# Residue replacements in an antibody Fv directed at a PTS EIIB type-2 domain

The target was a PTS EIIB type-2 domain-containing protein from Chloroflexota: MAKQIAGADVKKIVIACEAGMGSSLMVTNKLKKKVKAANLDVEVSHTSARAIPEDAQVVVVHKGLAKMALEKAPWAVIIPFDNFMNIPVFDKIIAAIQKNGIIKGIG

The starting design was an antibody Fv: VH: QVQLQQWGAGLLKPSETLSLTCAVYGGSVSDNPWSWIRQPPGKGLEWIGEIVDEDNIKYNPSLKSRVTMSVDTSKNQFSLKVSSVTAADTAVYFCARVNLNMEGFDVWGKGTTVTVSS VL: QSVLTQPPSASGTPGQRVSISCSGSSSNIGEYKVWWYQQLPGTAPKLLIFYNSYRPSGVPDRFSGSKSGTSASLAISGLRSEDEADYYCAAHDSSLNARVFGTGTKVTVL

A model of the two together, with the target as the first chain:
Amino acid sequence: MAKQIAGADVKKIVIACEAGMGSSLMVTNKLKKKVKAANLDVEVSHTSARAIPEDAQVVVVHKGLAKMALEKAPWAVIIPFDNFMNIPVFDKIIAAIQKNGIIKGIG
Amino acid sequence: QVQLQQWGAGLLKPSETLSLTCAVYGGSVSDNPWSWIRQPPGKGLEWIGEIVDEDNIKYNPSLKSRVTMSVDTSKNQFSLKVSSVTAADTAVYFCARVNLNMEGFDVWGKGTTVTVSS
Amino acid sequence: QSVLTQPPSASGTPGQRVSISCSGSSSNIGEYKVWWYQQLPGTAPKLLIFYNSYRPSGVPDRFSGSKSGTSASLAISGLRSEDEADYYCAAHDSSLNARVFGTGTKVTVL
Repeated sequence: MAKQIAGADVKKIVIACEAGMGSSLMVTNKLKKKVKAANLDVEVSHTSARAIPEDAQVVVVHKGLAKMALEKAPWAVIIPFDNFMNIPVFDKIIAAIQKNGIIKGIG
Repeated sequence: QVQLQQWGAGLLKPSETLSLTCAVYGGSVSDNPWSWIRQPPGKGLEWIGEIVDEDNIKYNPSLKSRVTMSVDTSKNQFSLKVSSVTAADTAVYFCARVNLNMEGFDVWGKGTTVTVSS
Repeated sequence: QSVLTQPPSASGTPGQRVSISCSGSSSNIGEYKVWWYQQLPGTAPKLLIFYNSYRPSGVPDRFSGSKSGTSASLAISGLRSEDEADYYCAAHDSSLNARVFGTGTKVTVL
């Protein structure tokens, strides 16, 4: 069953990777810049997919880690992607927050 | 396309410090994590560590006391030092980029052969 | 660190399927995803498979990966002479707090 959240309710986005270092830190910094440029009050952090914090609302994760993210963070809206470098995922998330659109995860 | 060029001294005596440098072309050293991997003659690969910046470095614990990695953003380079070398440190040393999507080493230097005399 | 064990060699004739096993433990393959690297003679390794079974752009679909329990496998279908290389699995290991590589497999095309 897919989770969803209204854009106005989003306060915390978590970027999850395999080991919680390197790549997720870099990707987190890219999203932080977009959040700041859009003047949004949203916390962005990174972690290992094995340690997603319980206050994470939206979890952005590579599709190869999506099953683990669903298991570890069943309360969160899980957004898979296949290429962080092609940033439509981030732009879609930002737009939904700005316009109070619905952000739907996978199920 | 990102390319890596690496260099450093190839012949060392026991107890000396190995020093290798890797230059990043076609991209910025600030855009990715970077890694060093070594390969002793006729043997497999050993991960040495991964660096994002001066505050975010992870070393292979088997080497941690002897290894230092650094990044120089003004020169677009990253570096490896291994202190107190012995013959066991003889290897080809590779620098590599950690890809943000794949979390694997998708761009590699050509390798630097380091020989520690006996 | 040789906590990931591979057969030292494998061989086949052109067109055959060759499989390479990678045996680990609960602290590495049992817990983490698997990467595979190809190393042609005299060259640096090349990323072949990530997250168990995904191929980077440019890697032919005759290379496939899978994982079950604490073991992983790389399969090369339609073997070609250019596939003659050393192949390494890799994973994170929570006990060693490090990335670890397998012992390596030399594939020979007969």

All structures and outcomes described here were computed, and none came from a binding experiment. Numbering is sequential along each chain. Binder residues are marked heavy or light, and residues without a chain label belong to the target.

In the starting model, the heavy chain covered the target's helix from Gly22 to Val27, and its third loop also reached Cys17, Glu18, Asn83 and Phe84. The light chain lay against Glu18, Ala19, Arg50 and the stretch from His62 to Leu65. Each variant was built on and compared with the best design so far, called the reference.

## Heavy E103K, light K33L

Heavy Glu103 lay against target Cys17 and hydrogen-bonded to Ser23 and the Glu18 backbone, while light Lys33 touched Glu18 and Leu65. Relative to the reference, the replacements were predicted to be highly detrimental to binding. No reliable complex emerged. Reversing the charge at a hydrogen-bond acceptor was a plausible cause, although the light replacement may have contributed.

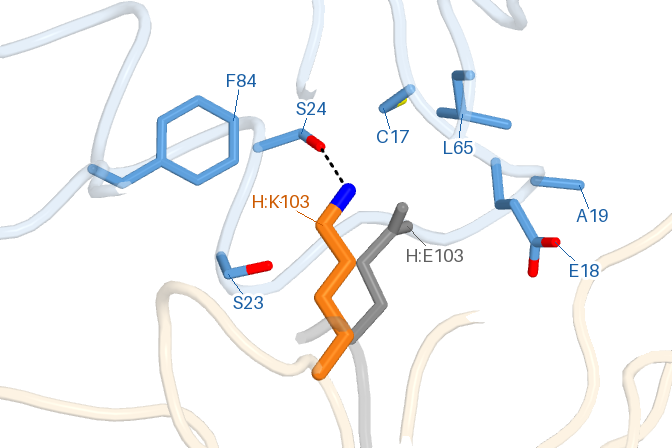
Heavy E103K near target Cys17, Glu18 and Ser23, with the old side chain gray, the new one orange and target residues blue. These views use one predicted model apiece and draw its polar contacts as dashes; the text follows the consensus of the predictions, so the two can differ.

## Heavy E103D, light Y32T/Y54I

Heavy Glu103 linked target Glu18 and Ser23, light Tyr32 touched Glu18 and Arg50, and light Tyr54 covered Lys63 and Gly64. Incorporating these replacements was expected to reduce affinity sharply, and the binding geometry became uncertain. Aspartate kept the charge but may have lacked the reach, and two aromatic contacts were removed at the same time.

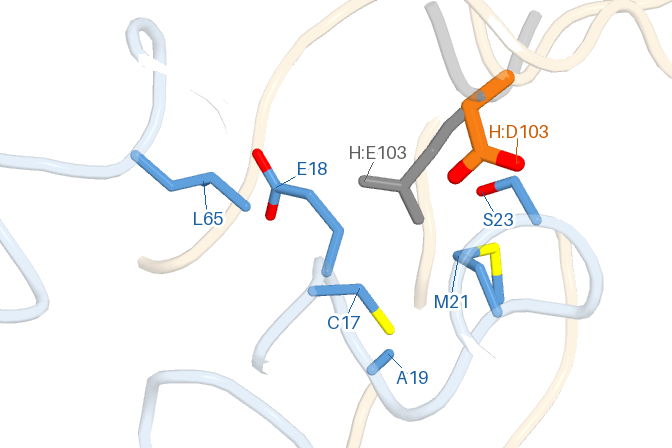
Heavy E103D beside target Cys17, Glu18 and Ser23.

## Light Y54W/S94D

Light Tyr54 rested on target Lys63 and Gly64, whereas light Ser94 had no persistent partner. With these replacements, the binder likely ranked alongside the reference, which was retained. Light Trp54 covered the same residues, and light Asp94 did not engage the target. The surface at Gly64 apparently accepted either aromatic ring.

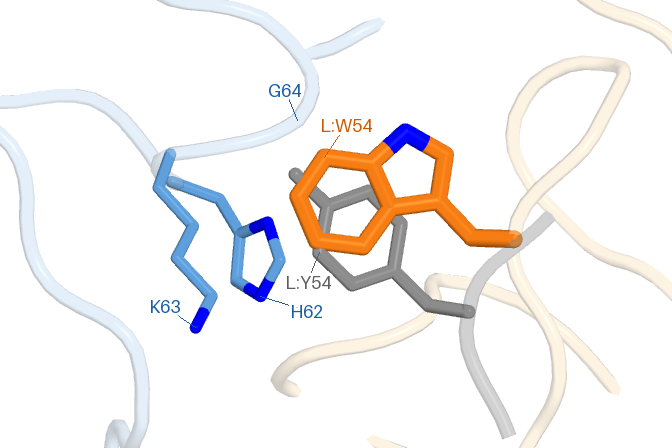
Light Y54W beside target His62, Lys63 and Gly64.

## Heavy N56S/E103L, light Y54K

Heavy Asn56 touched target Leu25, heavy Glu103 bonded to Glu18 and Ser23, and light Tyr54 met Lys63 and Gly64. The set was predicted to be very damaging to binding, and the Fv could not be placed with confidence. Leucine's side chain cannot accept hydrogen bonds, and a lysine near target Lys63 might have added repulsion.

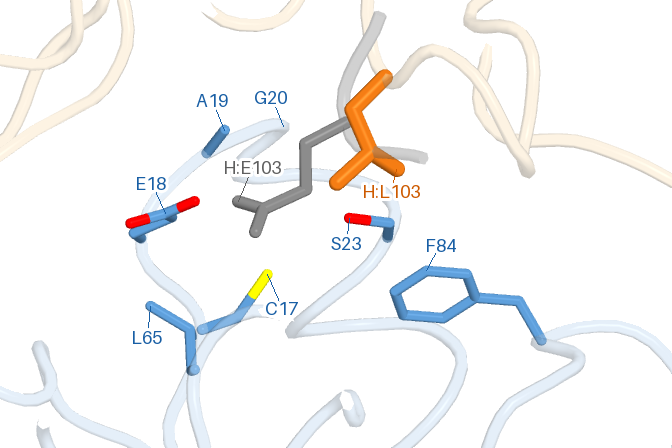
Heavy E103L near target Cys17, Glu18 and Ser23.

## Heavy N32W/K58Y/E103Y

Heavy Asn32 grazed target Met26, heavy Lys58 lay on Met21, and heavy Glu103 sat against Cys17 and Glu18. Introducing the three aromatics was expected to lower affinity greatly. No dependable arrangement was obtained, so crowding at the glutamate's polar site remained only a possible explanation.

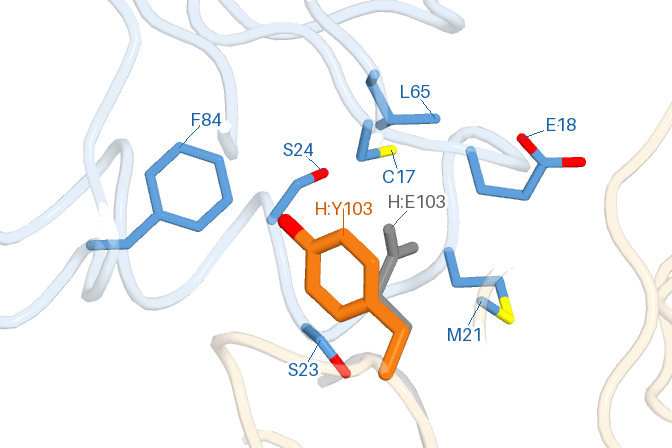
Heavy E103Y among target Cys17, Glu18, Met21 and Ser23.

## Light K33S/Y54W

Light Lys33 lay against target Glu18 and Leu65, bonding to Glu18 through its own backbone, and light Tyr54 covered Lys63 and Gly64. With these replacements, the binder likely ranked above the reference, and it became the new reference. Light Ser33 kept the backbone bond and added hydrogen bonds to Glu18 and Arg50, while light Trp54 preserved the tyrosine's contacts. Since light Y54W had been part of a neutral variant, the serine was the likelier contributor, perhaps because a small hydroxyl suited these oppositely charged partners.

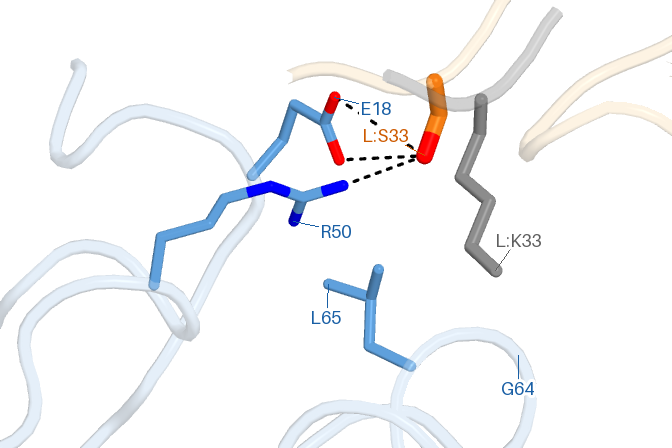
Light K33S with target Glu18, Arg50 and Leu65.

## Heavy L100F, light S33F

Heavy Leu100 touched target Ser23, Met26 and Phe84, and light Ser33 bonded to Glu18 and Arg50. The pair was predicted to be strongly detrimental to binding. Heavy Phe100 left Met26 and reached Val27, Lys30 and Met85. Light Phe33 met Glu18, Leu65 and Met68 but retained only the backbone hydrogen bond. Broader nonpolar contact apparently did not compensate for the lost polar bonds or the altered fit.

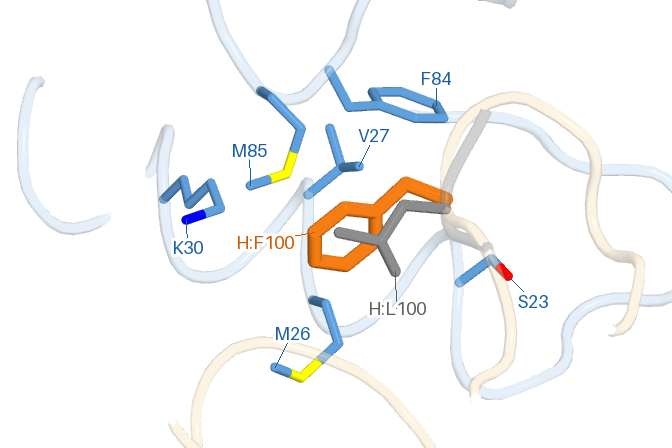
Heavy L100F among target Ser23, Met26, Val27, Lys30 and Phe84.

## Heavy L100I/N101D

Heavy Leu100 sat among target Ser23, Met26 and Phe84, and heavy Asn101 hydrogen-bonded to Asn83 and the Phe84 backbone. Incorporating both replacements was expected to boost affinity, and they were carried forward. Heavy Ile100 kept the same partners. Heavy Asp101 lost the Asn83 bond, kept the one to Phe84, and gained contact with His62, including a bond from its own backbone. Heavy Val52 lost Met26. The added link to His62 or the fit of isoleucine may have helped, but their effects were not separated.

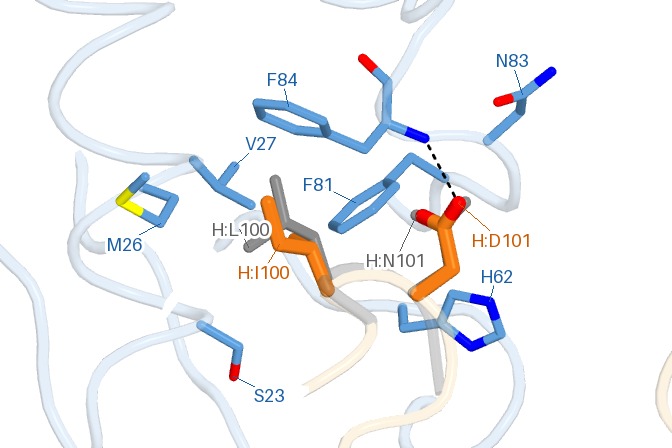
Heavy L100I/N101D with target Ser23, Met26, His62, Asn83 and Phe84.

## Heavy I100E, light Y51F/S94E

Heavy Ile100 touched target Ser23, Met26 and Phe84, light Tyr51 met His62, Gly64 and Leu65, and light Ser94 was unengaged. With these replacements, the binder likely ranked below the reference. Heavy Glu100 formed a salt bridge with Lys30 but left Ser23, and the bonds from heavy Asp101 to His62 and heavy Glu103 to Ser23 disappeared. Light Phe51 kept its partners, and light Glu94 found none. Placing a charge against Met26 and Phe84 may have cost more than the bridge returned.

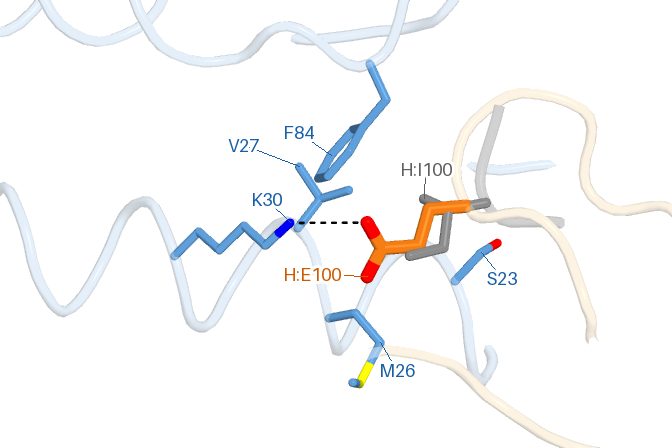
Heavy I100E near target Met26, Lys30 and Phe84.

## Heavy E103Y, light R99N

Heavy Glu103 bonded to target Ser23 and the Glu18 backbone, despite lying near the negative charge of Glu18. Light Arg99 had no stable target contact. The pair was predicted to be severely detrimental to binding, with no well-defined complex. Loss of the glutamate was the more direct explanation, though an indirect role for the arginine was not excluded.

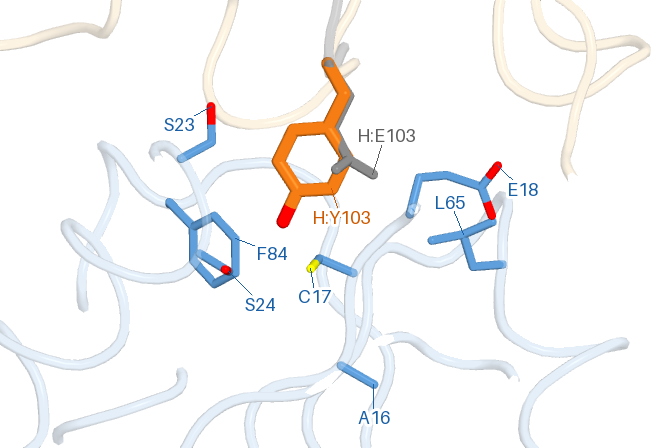
Heavy E103Y near target Cys17, Glu18, Ser23 and Phe84.

## Heavy N56H, light Y32A/S94D

Heavy Asn56 touched target Leu25, light Tyr32 lay on Glu18 and Arg50, and light Ser94 had no lasting contact. Incorporating the set was expected to raise affinity, and this variant became the reference.

Light Asp94 formed a salt bridge with Arg50, light Ala32 still touched Arg50, and heavy His56 stayed on Leu25. Elsewhere, light Glu31 gained a salt bridge with Lys72, and the heavy Ile100 backbone bonded to Ser23. Heavy Val52 lost Gly22, and the bonds from heavy Asp101 to His62 and heavy Glu103 to Ser23 lapsed. Light Asp94 had found no partner while light Tyr32 was present, so removing the ring may have opened access to Arg50.

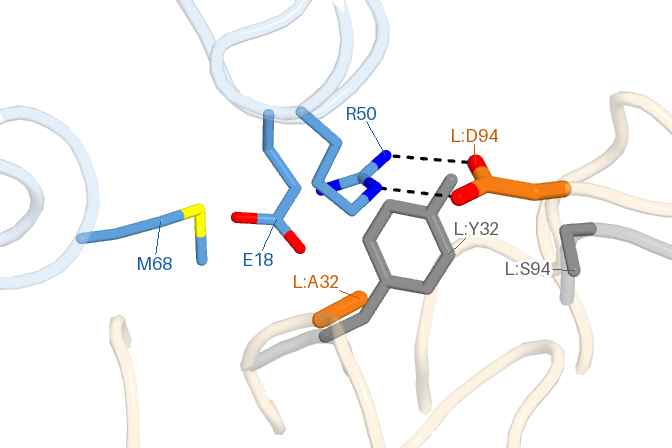
Light Y32A/S94D with target Glu18, Arg50 and Met68.

## Light A32W/W54N

Light Ala32 touched target Arg50, and light Trp54 covered Lys63 and Gly64. With these replacements, the binder likely ranked far below the reference. Light Trp32 spread over Glu18, Ala19 and Arg50, light Asp94 no longer packed against Arg50, and light Asn54 made no sustained contact. Both crowding around the arginine and uncovering Gly64 could have contributed.

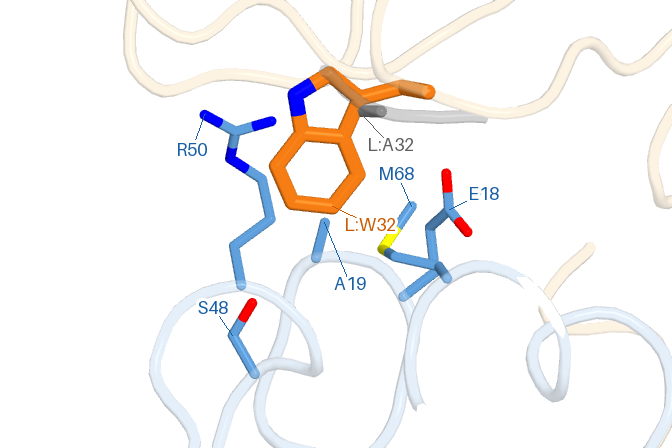
Light A32W beside target Glu18, Ala19 and Arg50.

## Heavy E103I, light W54Y

Heavy Glu103 touched target Cys17, Glu18 and Ser23 and bonded to the Glu18 backbone, while light Trp54 lay on Lys63 and Gly64. The pair was predicted to be highly unfavorable for binding. Heavy Ile103 retained only Cys17, light Tyr54 retained only Lys63, and heavy Ile100 lost its bond to Ser23. Because tyrosine and tryptophan had earlier seemed interchangeable at light 54, the missing glutamate probably mattered more.

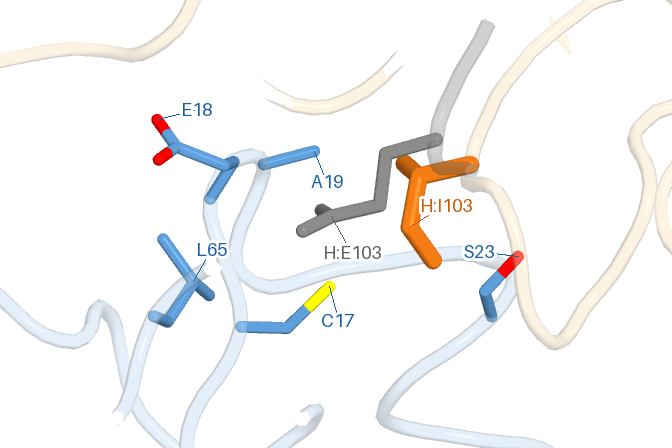
Heavy E103I beside target Cys17, Glu18 and Ser23.

## Light A32W/Y51Q

Light Ala32 met target Arg50, and light Tyr51 rested on His62, Gly64 and Leu65. Incorporating these replacements was expected to reduce affinity greatly. Light Trp32 reached Glu18, Ala19, Ser48 and Arg50, while light Gln51 lost His62. As before, extra contacts from tryptophan accompanied a poorer prediction, although loss of the ring at light 51 offered an equally plausible cause.

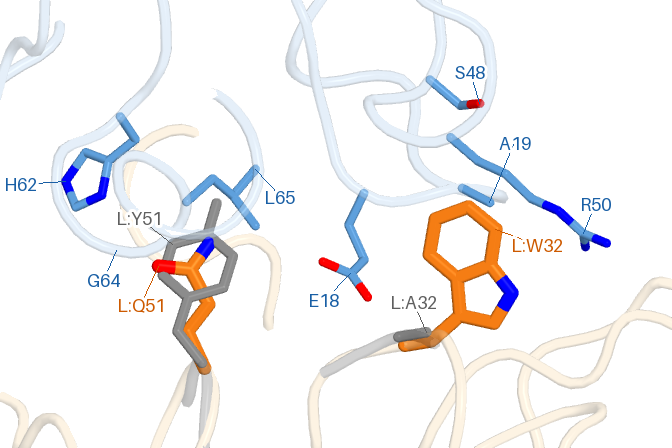
Light A32W/Y51Q with target Glu18, Arg50, His62 and Leu65.

## Heavy K58L/D101F

Heavy Lys58 lay on target Met21, and heavy Asp101 touched His62, Asn83 and Phe84, bonding to the Phe84 backbone. With these replacements, the binder likely ranked far beneath the reference. Heavy Leu58 kept Met21, although heavy Glu50 lost it. Heavy Phe101 reached Phe81 and Ile87 and bonded to His62 through its backbone, but the Phe84 bond vanished and heavy Ile100 left Phe84. This suggested that the site favored a small acceptor over a larger nonpolar group.

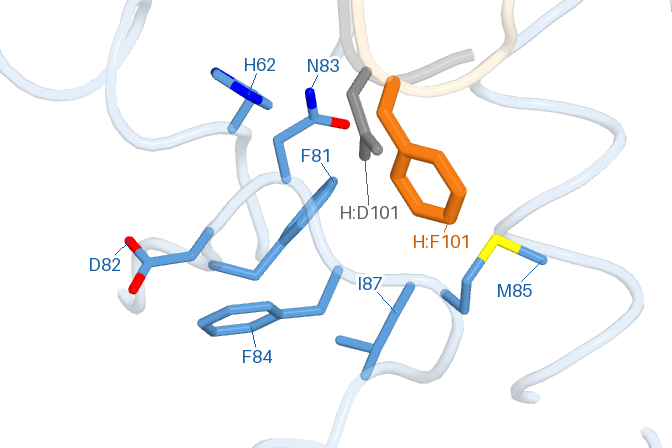
Heavy D101F among target His62, Phe81, Asn83, Phe84 and Ile87.

## Heavy H56W, light F50N/H92Y

Heavy His56 touched target Leu25, the framework residue light Phe50 brushed His62, and light His92 met Ala19. The set was predicted to be detrimental to binding. Heavy Trp56 extended to Met21 and Gly22, light Tyr92 stayed on Ala19, and light Asn50 had no regular partner. Contacts elsewhere were both gained and lost, and they did not clearly explain the decline.

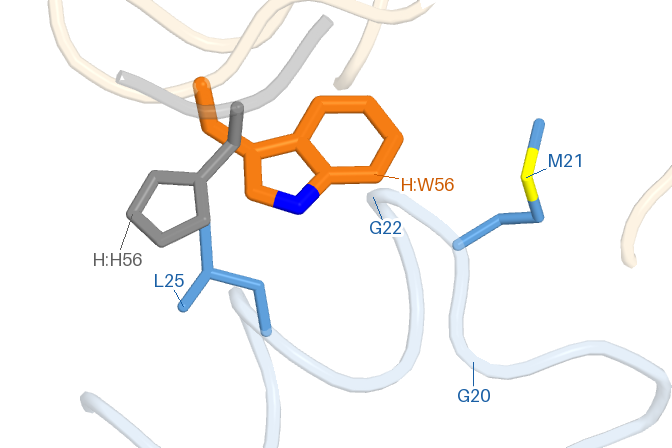
Heavy H56W beside target Met21, Gly22 and Leu25.

## Light A32Y/D94E

Light Ala32 and light Asp94 both touched target Arg50, the aspartate forming a salt bridge. Incorporating the replacements was expected to reduce affinity. Light Tyr32 returned to Glu18 and Arg50, and light Glu94 was disengaged despite keeping the charge. This fitted the idea that tyrosine obstructed the bridge, though the longer acid may also have been poorly placed.

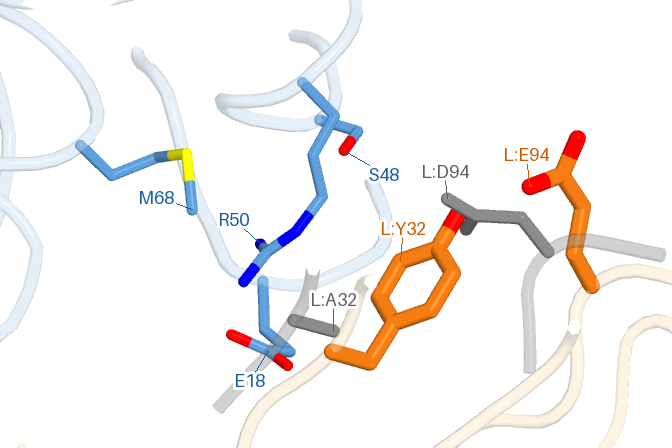
Light A32Y/D94E with target Glu18, Ser48 and Arg50.

## Heavy N56H/L100I/N101D, light Y32A/K33S/Y54W/S94D

The best design overall combined these seven retained replacements: VH: QVQLQQWGAGLLKPSETLSLTCAVYGGSVSDNPWSWIRQPPGKGLEWIGEIVDEDHIKYNPSLKSRVTMSVDTSKNQFSLKVSSVTAADTAVYFCARVNIDMEGFDVWGKGTTVTVSS VL: QSVLTQPPSASGTPGQRVSISCSGSSSNIGEASVWWYQQLPGTAPKLLIFYNSWRPSGVPDRFSGSKSGTSASLAISGLRSEDEADYYCAAHDDSLNARVFGTGTKVTVL

It was predicted to bind far better than the starting Fv, and its interface was modelled with confidence.

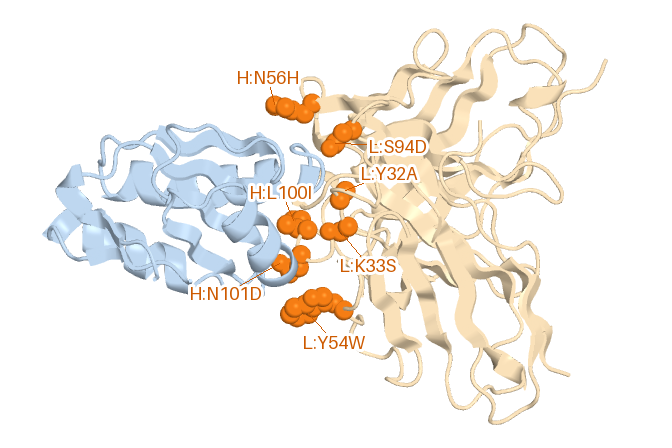
The final complex, with the target pale blue, the binder pale orange and side chains that differ from the start as orange spheres.

## What the predictions favored

The third heavy loop appeared central to the interface. The predictions favored glutamate at heavy 103, bonded to the target's Glu18 backbone. Every variant that replaced it fared far worse, although each also carried other changes. They also favored a small hydrogen-bond acceptor at heavy 101 for the Phe84 backbone, and an aliphatic residue at heavy 100 against Met26 and Phe84. Heavy Pro33, Glu50, Val52, His56 and Lys58 completed the contact with the target's Met21 to Met26 segment.

Around target Glu18 and Arg50, the preferred combination was serine at light 33, alanine at light 32 and aspartate at light 94, with the small alanine apparently leaving room for the salt bridge. Aromatic rings at light 51 and 54 suited the stretch from His62 to Leu65.

The predictions disfavored variants that added bulk at light 32 or 33, placed phenylalanine at heavy 100 or 101, introduced an acid at heavy 100, or removed the rings at light 51 or 54. On this target, well-placed polar groups were generally expected to serve binding better than larger side chains that simply touched more residues.